# Nanobody variants against a Deinococcus SCP domain-containing protein

The target is an SCP domain-containing protein from Deinococcus: MTGMSTTRVLGAFALLLLGSASAQSLESQLLARLNDLRVAGVRCPTGTKAPAPRLNYSVTLASAAQQQALYMAATGRITHYGENGSTPKVRAASFGEHATSVTEIIFMGSPGPFERAVTWWLNSAVHCNVFTDARYASAGVSVLTGARGTAFVVVFSSNR

The starting nanobody, numbered sequentially along its chain: QVQLQESGGGLVQAGGSLRLSCAGSGRISRILLSAWFRQAPGKEREFVSSIIWITGITVYRDSVKGRFTIARDNAANAVYLQMNSLKPEDTAVYYCAAFDPSTNRLYWGQGTQVTVSS

A model of the two together, with the target as the first chain:
Amino acid sequence: MTGMSTTRVLGAFALLLLGSASAQSLESQLLARLNDLRVAGVRCPTGTKAPAPRLNYSVTLASAAQQQALYMAATGRITHYGENGSTPKVRAASFGEHATSVTEIIFMGSPGPFERAVTWWLNSAVHCNVFTDARYASAGVSVLTGARGTAFVVVFSSNR
Amino acid sequence: QVQLQESGGGLVQAGGSLRLSCAGSGRISRILLSAWFRQAPGKEREFVSSIIWITGITVYRDSVKGRFTIARDNAANAVYLQMNSLKPEDTAVYYCAAFDPSTNRLYWGQGTQVTVSS
């Protein structure tokens, strides 16, 4: 945390951000977990994946993830198509992300730790290949518990 | 604990307007996202609109876009839904929802009835 000593002044303004950031302890932990797997390299069902760079946290992608997690947790639908039939790229664009490649991985489960989602993604060829893909540079995460379950959403974008 | 209370529902003629309010209490200062949903008898609960508190960015169901406006009031810890050009198909119970990231839970109000007569 060198060079950010003045960020402690975020105390009052960060109260809203800390409200956001307390959910980030779960979302931040999930992103860190995915990044540990990316950097180490993993075996996906399709074969061994070489180490990939860490994803940077994106507030914009997190907002897109939150919108989709809201949709899934409120409706009980497990789908990449959100309100108005929106795709991950369309949702990210509505929050200002215009990267060439945008995609997402999702999971619906019980309230609690994210390890069931991570295990399921690792054992799914499609999901494992997505979160280990070195072309993605940024991600946003949302974990949201509603009446229909807990939605886990991660949205990825390329640099460009 | 977040508690939400809707108000402003009622009976209105087609083409009329209503303004719904959602007042929050408890630990409301931690809310990241607020939304309105609605449910007509015999139908699934459906999304109407949402707003991200810190950015003010909004999302609307296509069928209400241009007629409904969601807004937030940071000082009052309240969210509003201005509903213009109301149609009979807008008749439903309207629910306020709020996402508290400190619990990762979505909280719901009790709902307010909106009835649009032709």

All structures and binding effects here are computed predictions, not laboratory measurements.

## 1. S50W/L106I

Against the starting design, S50W/L106I computes as strongly negative for binding, with no reliable pose. The binder's Ser50 (CDR2) had hydrogen-bonded to target Gln67, while its Leu106 (CDR3) lay against target Leu70 and Leu144, backbone-bonded to Thr145. Tryptophan's bulk or isoleucine's branching could be responsible.

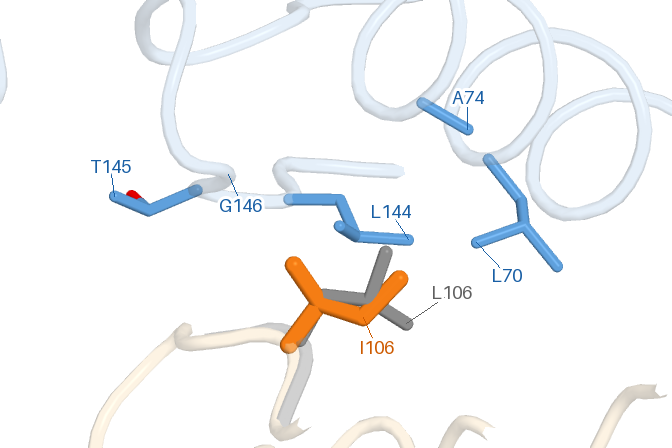
L106I near target Leu70, Leu144 and Thr145, with the old side chain gray, the new one orange and target residues blue. The close-ups each come from a single predicted structure, whose polar contacts are dashed; the discussion ignores those that don't recur across predictions.

## 2. S50I/R105K

By the model's reckoning, S50I/R105K binds far more weakly than the start and has no dependable pose. Lysine keeps the charge of CDR3's Arg105, which rested on target Thr145. Isoleucine cannot hydrogen-bond to Gln67 as Ser50 did, making it the likelier culprit.

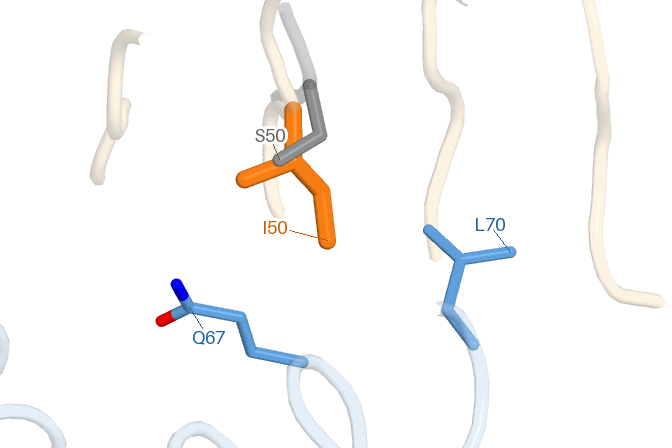
S50I beside target Gln67 and Leu70.

## 3. F99Y/P101L/N104K

With F99Y/P101L/N104K installed in CDR3, the nanobody is predicted to be a much poorer binder, with no settled placement. Phe99 had touched target Leu144, and Pro101 had no steady partner. Asn104 had hydrogen-bonded to target Glu27 and the backbone of Val143 and Thr145, a compact network that lysine may fit badly.

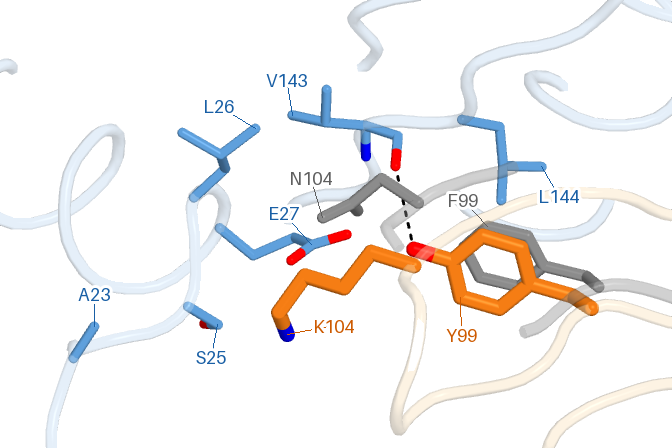
N104K and F99Y near target Leu26, Glu27, Val143 and Leu144.

## 4. I52L/I54F

Following I52L/I54F in CDR2, predicted binding is greatly reduced and the pose becomes uncertain. Ile52 had only grazed target Gln66 and Phe95, and Ile54 had no consistent contact, so the contacts do not explain the loss.

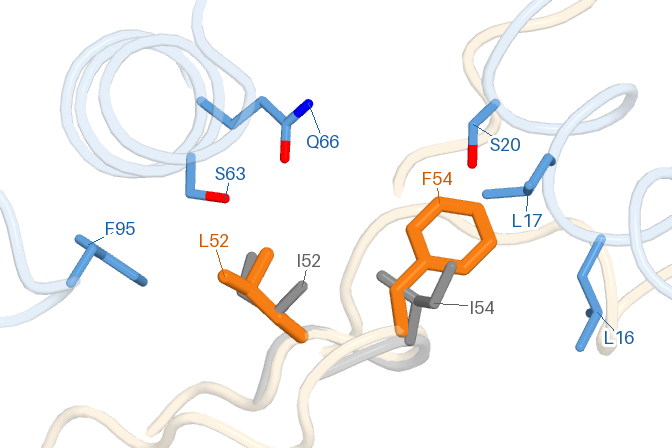
I52L and I54F, overlaid on the earlier pose, near target Ser63, Gln66 and Phe95.

## 5. R105M/L106N

The modelled binding of R105M/L106N is far weaker than that of the start, with no credible pose. Methionine could plausibly replace Arg105 against target Thr145. I suspect the polar asparagine more, since Leu106 had hydrophobic partners in target Leu70 and Leu144.

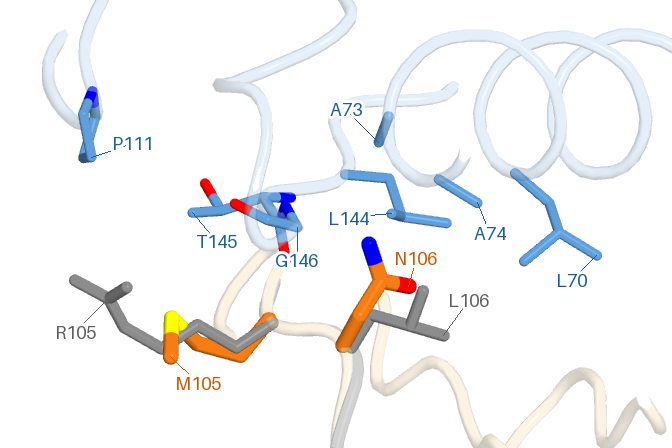
L106N and R105M, overlaid on the earlier pose, near target Leu70, Leu144 and Thr145.

## 6. I52M

Computed against the start, I52M is positive for binding and becomes the best design so far. Where Ile52 merely brushed target Gln66 and Phe95, Met52 settles against Ser63 and Phe95. Its longer, flexible side chain probably reaches a surface that isoleucine cannot.

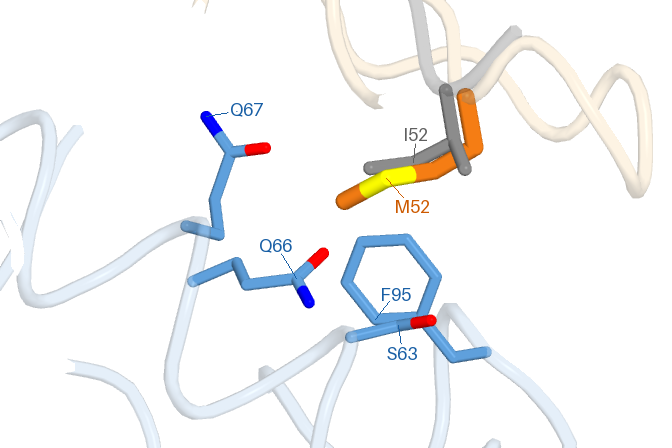
I52M among target Ser63, Gln66, Gln67 and Phe95.

## 7. S50A/N104A

The model rates S50A/N104A a much weaker binder than the best design so far and cannot place it reliably. The alanines remove Ser50's hydrogen bond to target Gln67 and Asn104's side-chain bonds to Glu27 and Val143. Either loss could matter.

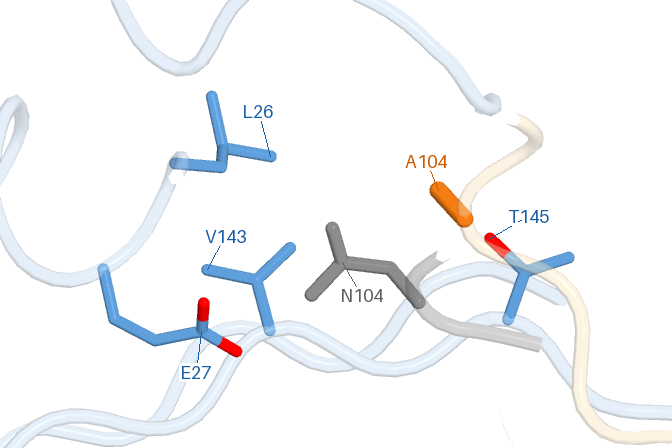
N104A near target Leu26, Glu27, Val143 and Thr145.

## 8. L33E

With L33E installed in CDR1, we expect a far inferior binder, and no trustworthy pose emerges. Leu33 had leaned on target Leu70. This single change suggests that a carboxylate is costly against that hydrophobic side chain.

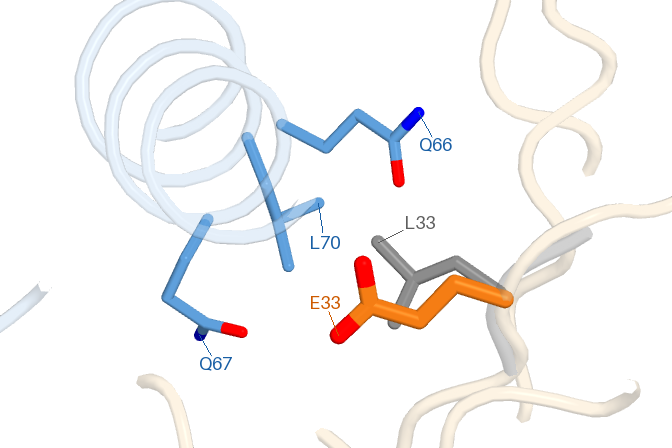
L33E, overlaid on the earlier pose, beside target Gln66, Gln67 and Leu70.

## 9. S50G/R105K

After S50G/R105K, predicted binding drops sharply and the pose is unresolved. Glycine gives up the hydrogen bond to target Gln67. However, the lysine replacing Arg105 beside Thr145 also appeared in variant 2, so it cannot be cleared.

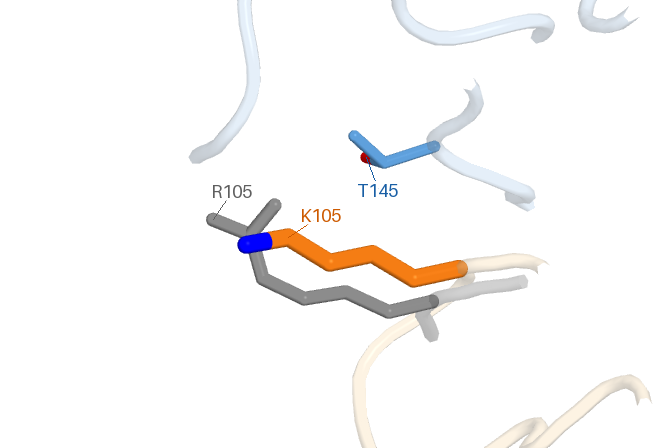
R105K, overlaid on the earlier pose, beside target Thr145.

## 10. L32T/R105L

For L32T/R105L, modelled binding is stronger than that of the best design so far, and both changes join Met52. In CDR1, Thr32 only skims target Gln66, which Leu32 had pressed against, but the binder's Leu33 and Phe99 now meet it. Leu105 keeps the Thr145 contact without a charge. Either change could supply the gain.

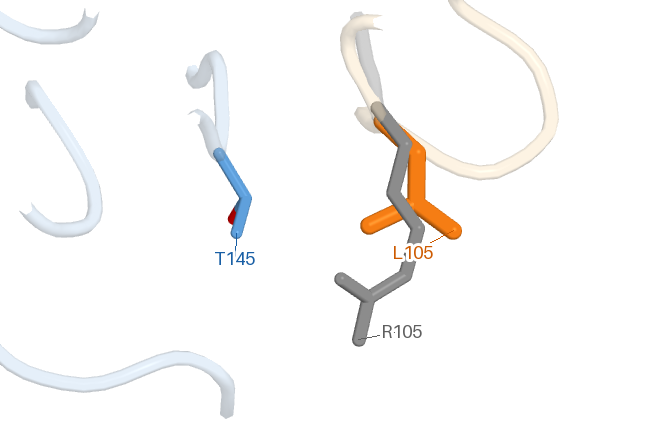
R105L beside target Thr145.

## 11. L33I

L33I computes as essentially flat for binding, so Leu33 stays. Isoleucine touches target Gln66 and Leu70 just as leucine does, suggesting that either aliphatic shape fits.

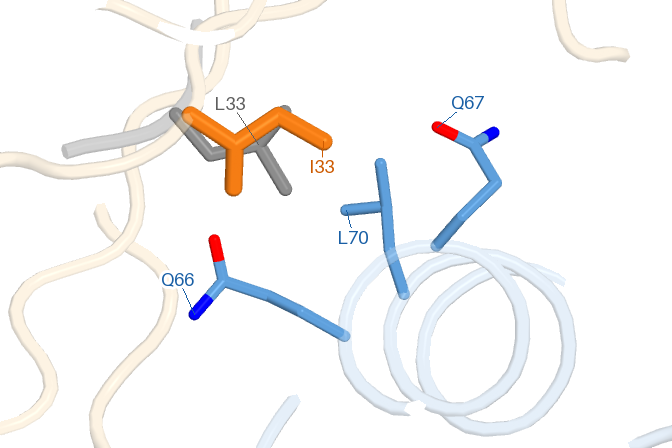
L33I beside target Gln66, Gln67 and Leu70.

## 12. T32D/F99D/L106I

In the model, T32D/F99D/L106I binds far more weakly than the best design so far, with no convincing pose. Thr32 had little contact to lose, but aspartate replaces the Phe99 ring that covered target Gln66 and Leu144. Charge there seems unfavorable, although isoleucine might also disturb Leu106's fit against Leu70 and Leu144.

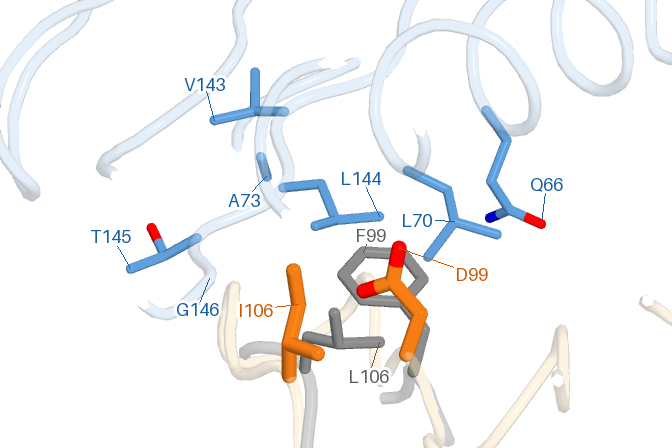
L106I and F99D, overlaid on the earlier pose, near target Gln66, Leu70, Leu144 and Thr145.

## 13. S50Q/F99Y

With S50Q/F99Y in place, the nanobody is predicted to be a much worse binder. Tyr99 keeps the ring contacts and adds hydrogen bonds to target Glu27 and the Val143 backbone. Gln50 loses serine's bond to Gln67, only brushing that residue and Leu70. That loss may outweigh the new bonds, though tyrosine could carry its own cost.

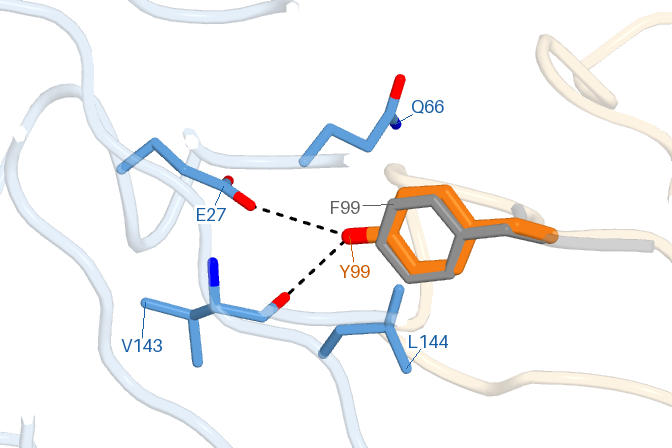
F99Y among target Glu27, Gln66, Val143 and Leu144.

## 14. L33R/L105R

Following L33R/L105R, computed binding falls steeply and no firm pose remains. Arg105, beside target Thr145, was tolerated in earlier designs. Suspicion therefore falls on Arg33, which puts a charge where leucine met Gln66 and Leu70.

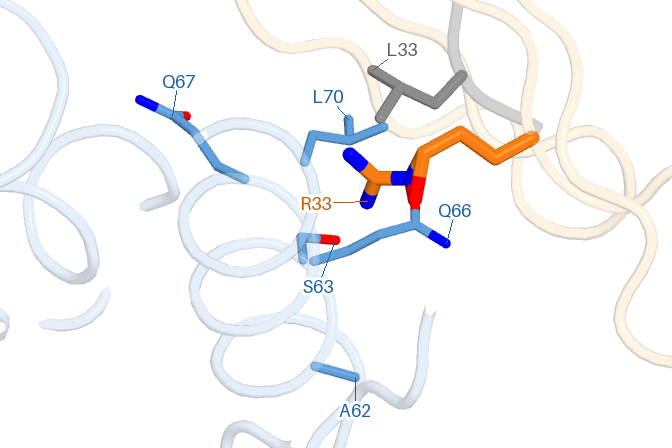
L33R near target Ser63, Gln66, Gln67 and Leu70.

## 15. T32I/S50A/V59R

The predicted binding of T32I/S50A/V59R is weaker than that of the best design so far. In CDR2, Arg59 keeps valine's contact with target Gln67, reaches Phe95 and hydrogen-bonds to Ser94. But Ala50 cannot bond to Gln67, and Ile32 has no steady partner.

The interface also shifts: binder Trp53 gains target Gln66 as Phe99 loses it, Met52 trades Ser63 for Gln67, and Tyr60 loses its backbone bond to Asn84. The gains apparently do not cover the losses.

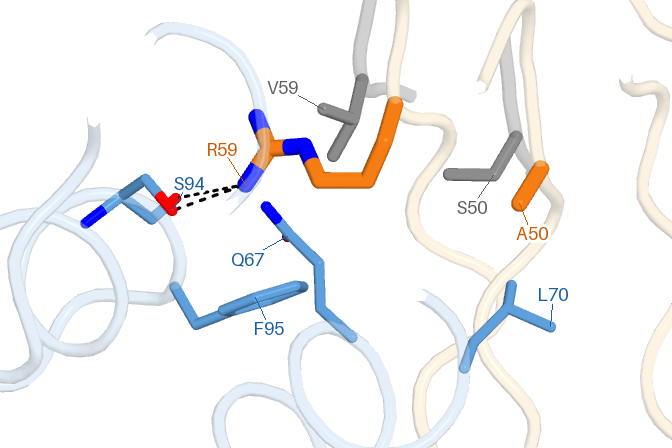
V59R and S50A near target Gln67, Leu70, Ser94 and Phe95.

## 16. L33I/P101L/N104H

Computed against the best design so far, L33I/P101L/N104H is positive for binding, and all three changes are kept. His104 loses asparagine's bond to the target's Val143 backbone, but retains those to Glu27 and Thr145 and now also lies against Glu27. Ile33 adds contact with Gln67, while Leu101, like proline, hardly reaches Glu27.

Elsewhere, binder Phe47 gains target Tyr71 and Val59 gains Glu83. L33I alone was neutral, which points toward the CDR3 changes or the combination.

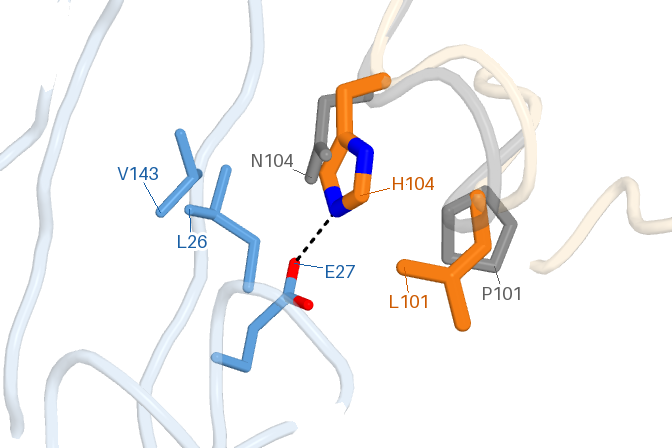
N104H and P101L near target Leu26, Glu27 and Val143.

## 17. I33Y/V59K/H104Y

By the model's estimate, I33Y/V59K/H104Y is a far weaker binder than the best design so far, without a dependable pose. Tyrosines may crowd the sites of Ile33, against target Gln66, Gln67 and Leu70, and His104, against Leu26, Glu27 and Val143. Lys59 might complement Glu83, which valine touched, but its effect cannot be separated.

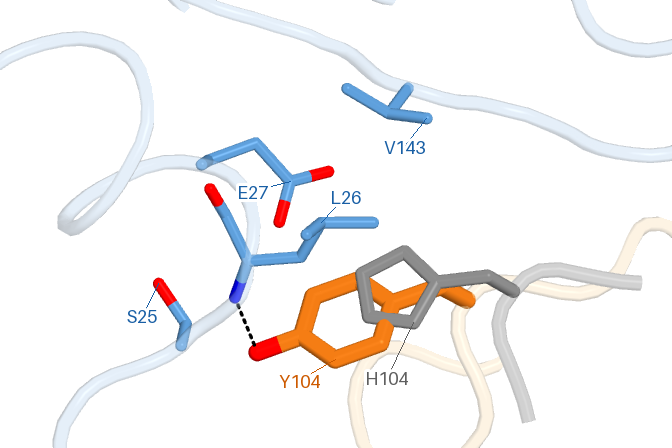
H104Y near target Ser25, Leu26, Glu27 and Val143.

## What this target wants

The best design overall is variant 16, which carries L32T/L33I/I52M/P101L/N104H/R105L and is predicted, with a confident interface, to bind far better than the start: QVQLQESGGGLVQAGGSLRLSCAGSGRISRITISAWFRQAPGKEREFVSSIMWITGITVYRDSVKGRFTIARDNAANAVYLQMNSLKPEDTAVYYCAAFDLSTHLLYWGQGTQVTVSS

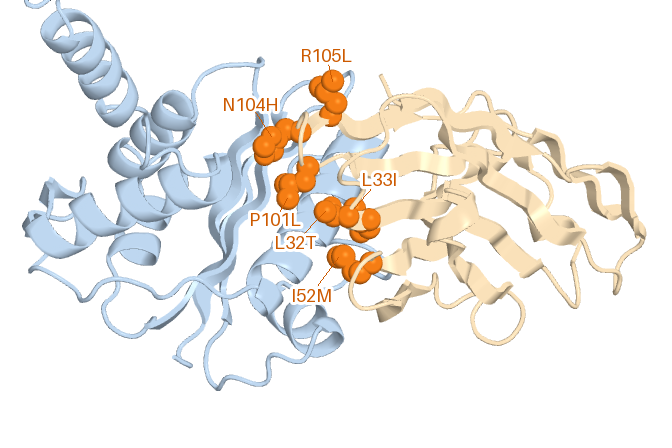
The final complex, with the target pale blue, the binder pale orange and the side chains that differ from the start as orange spheres.

The predictions favor hydrophobic cover for the target's helical Leu70 and its strand residue Leu144: leucine or isoleucine at binder position 33, phenylalanine at 99 and leucine at 106. Methionine at 52, against target Ser63 and Phe95, is the one gain traced to a single change. Framework residues Phe37, Phe47 and Trp108 extend the cover along the target helix, and Tyr60 and Asp62 bond to target Asn84, though none was varied.

Around that core, the model prefers well-fitted polar groups: Ser50 for target Gln67, histidine or asparagine at 104 for Glu27, and Thr32, which hydrogen-bonds to Gln66 in the final complex. The backbone at 104 and 106 pairs with target Thr145, and position 105 needs no charge.

The predictions argue against charge at 33 and, less directly, against polar replacements at 99 or 106 and long or bulky residues at 104. Every variant that replaced Ser50 also fared worse, although always alongside other changes. Extra hydrogen bonds elsewhere did not rescue those designs.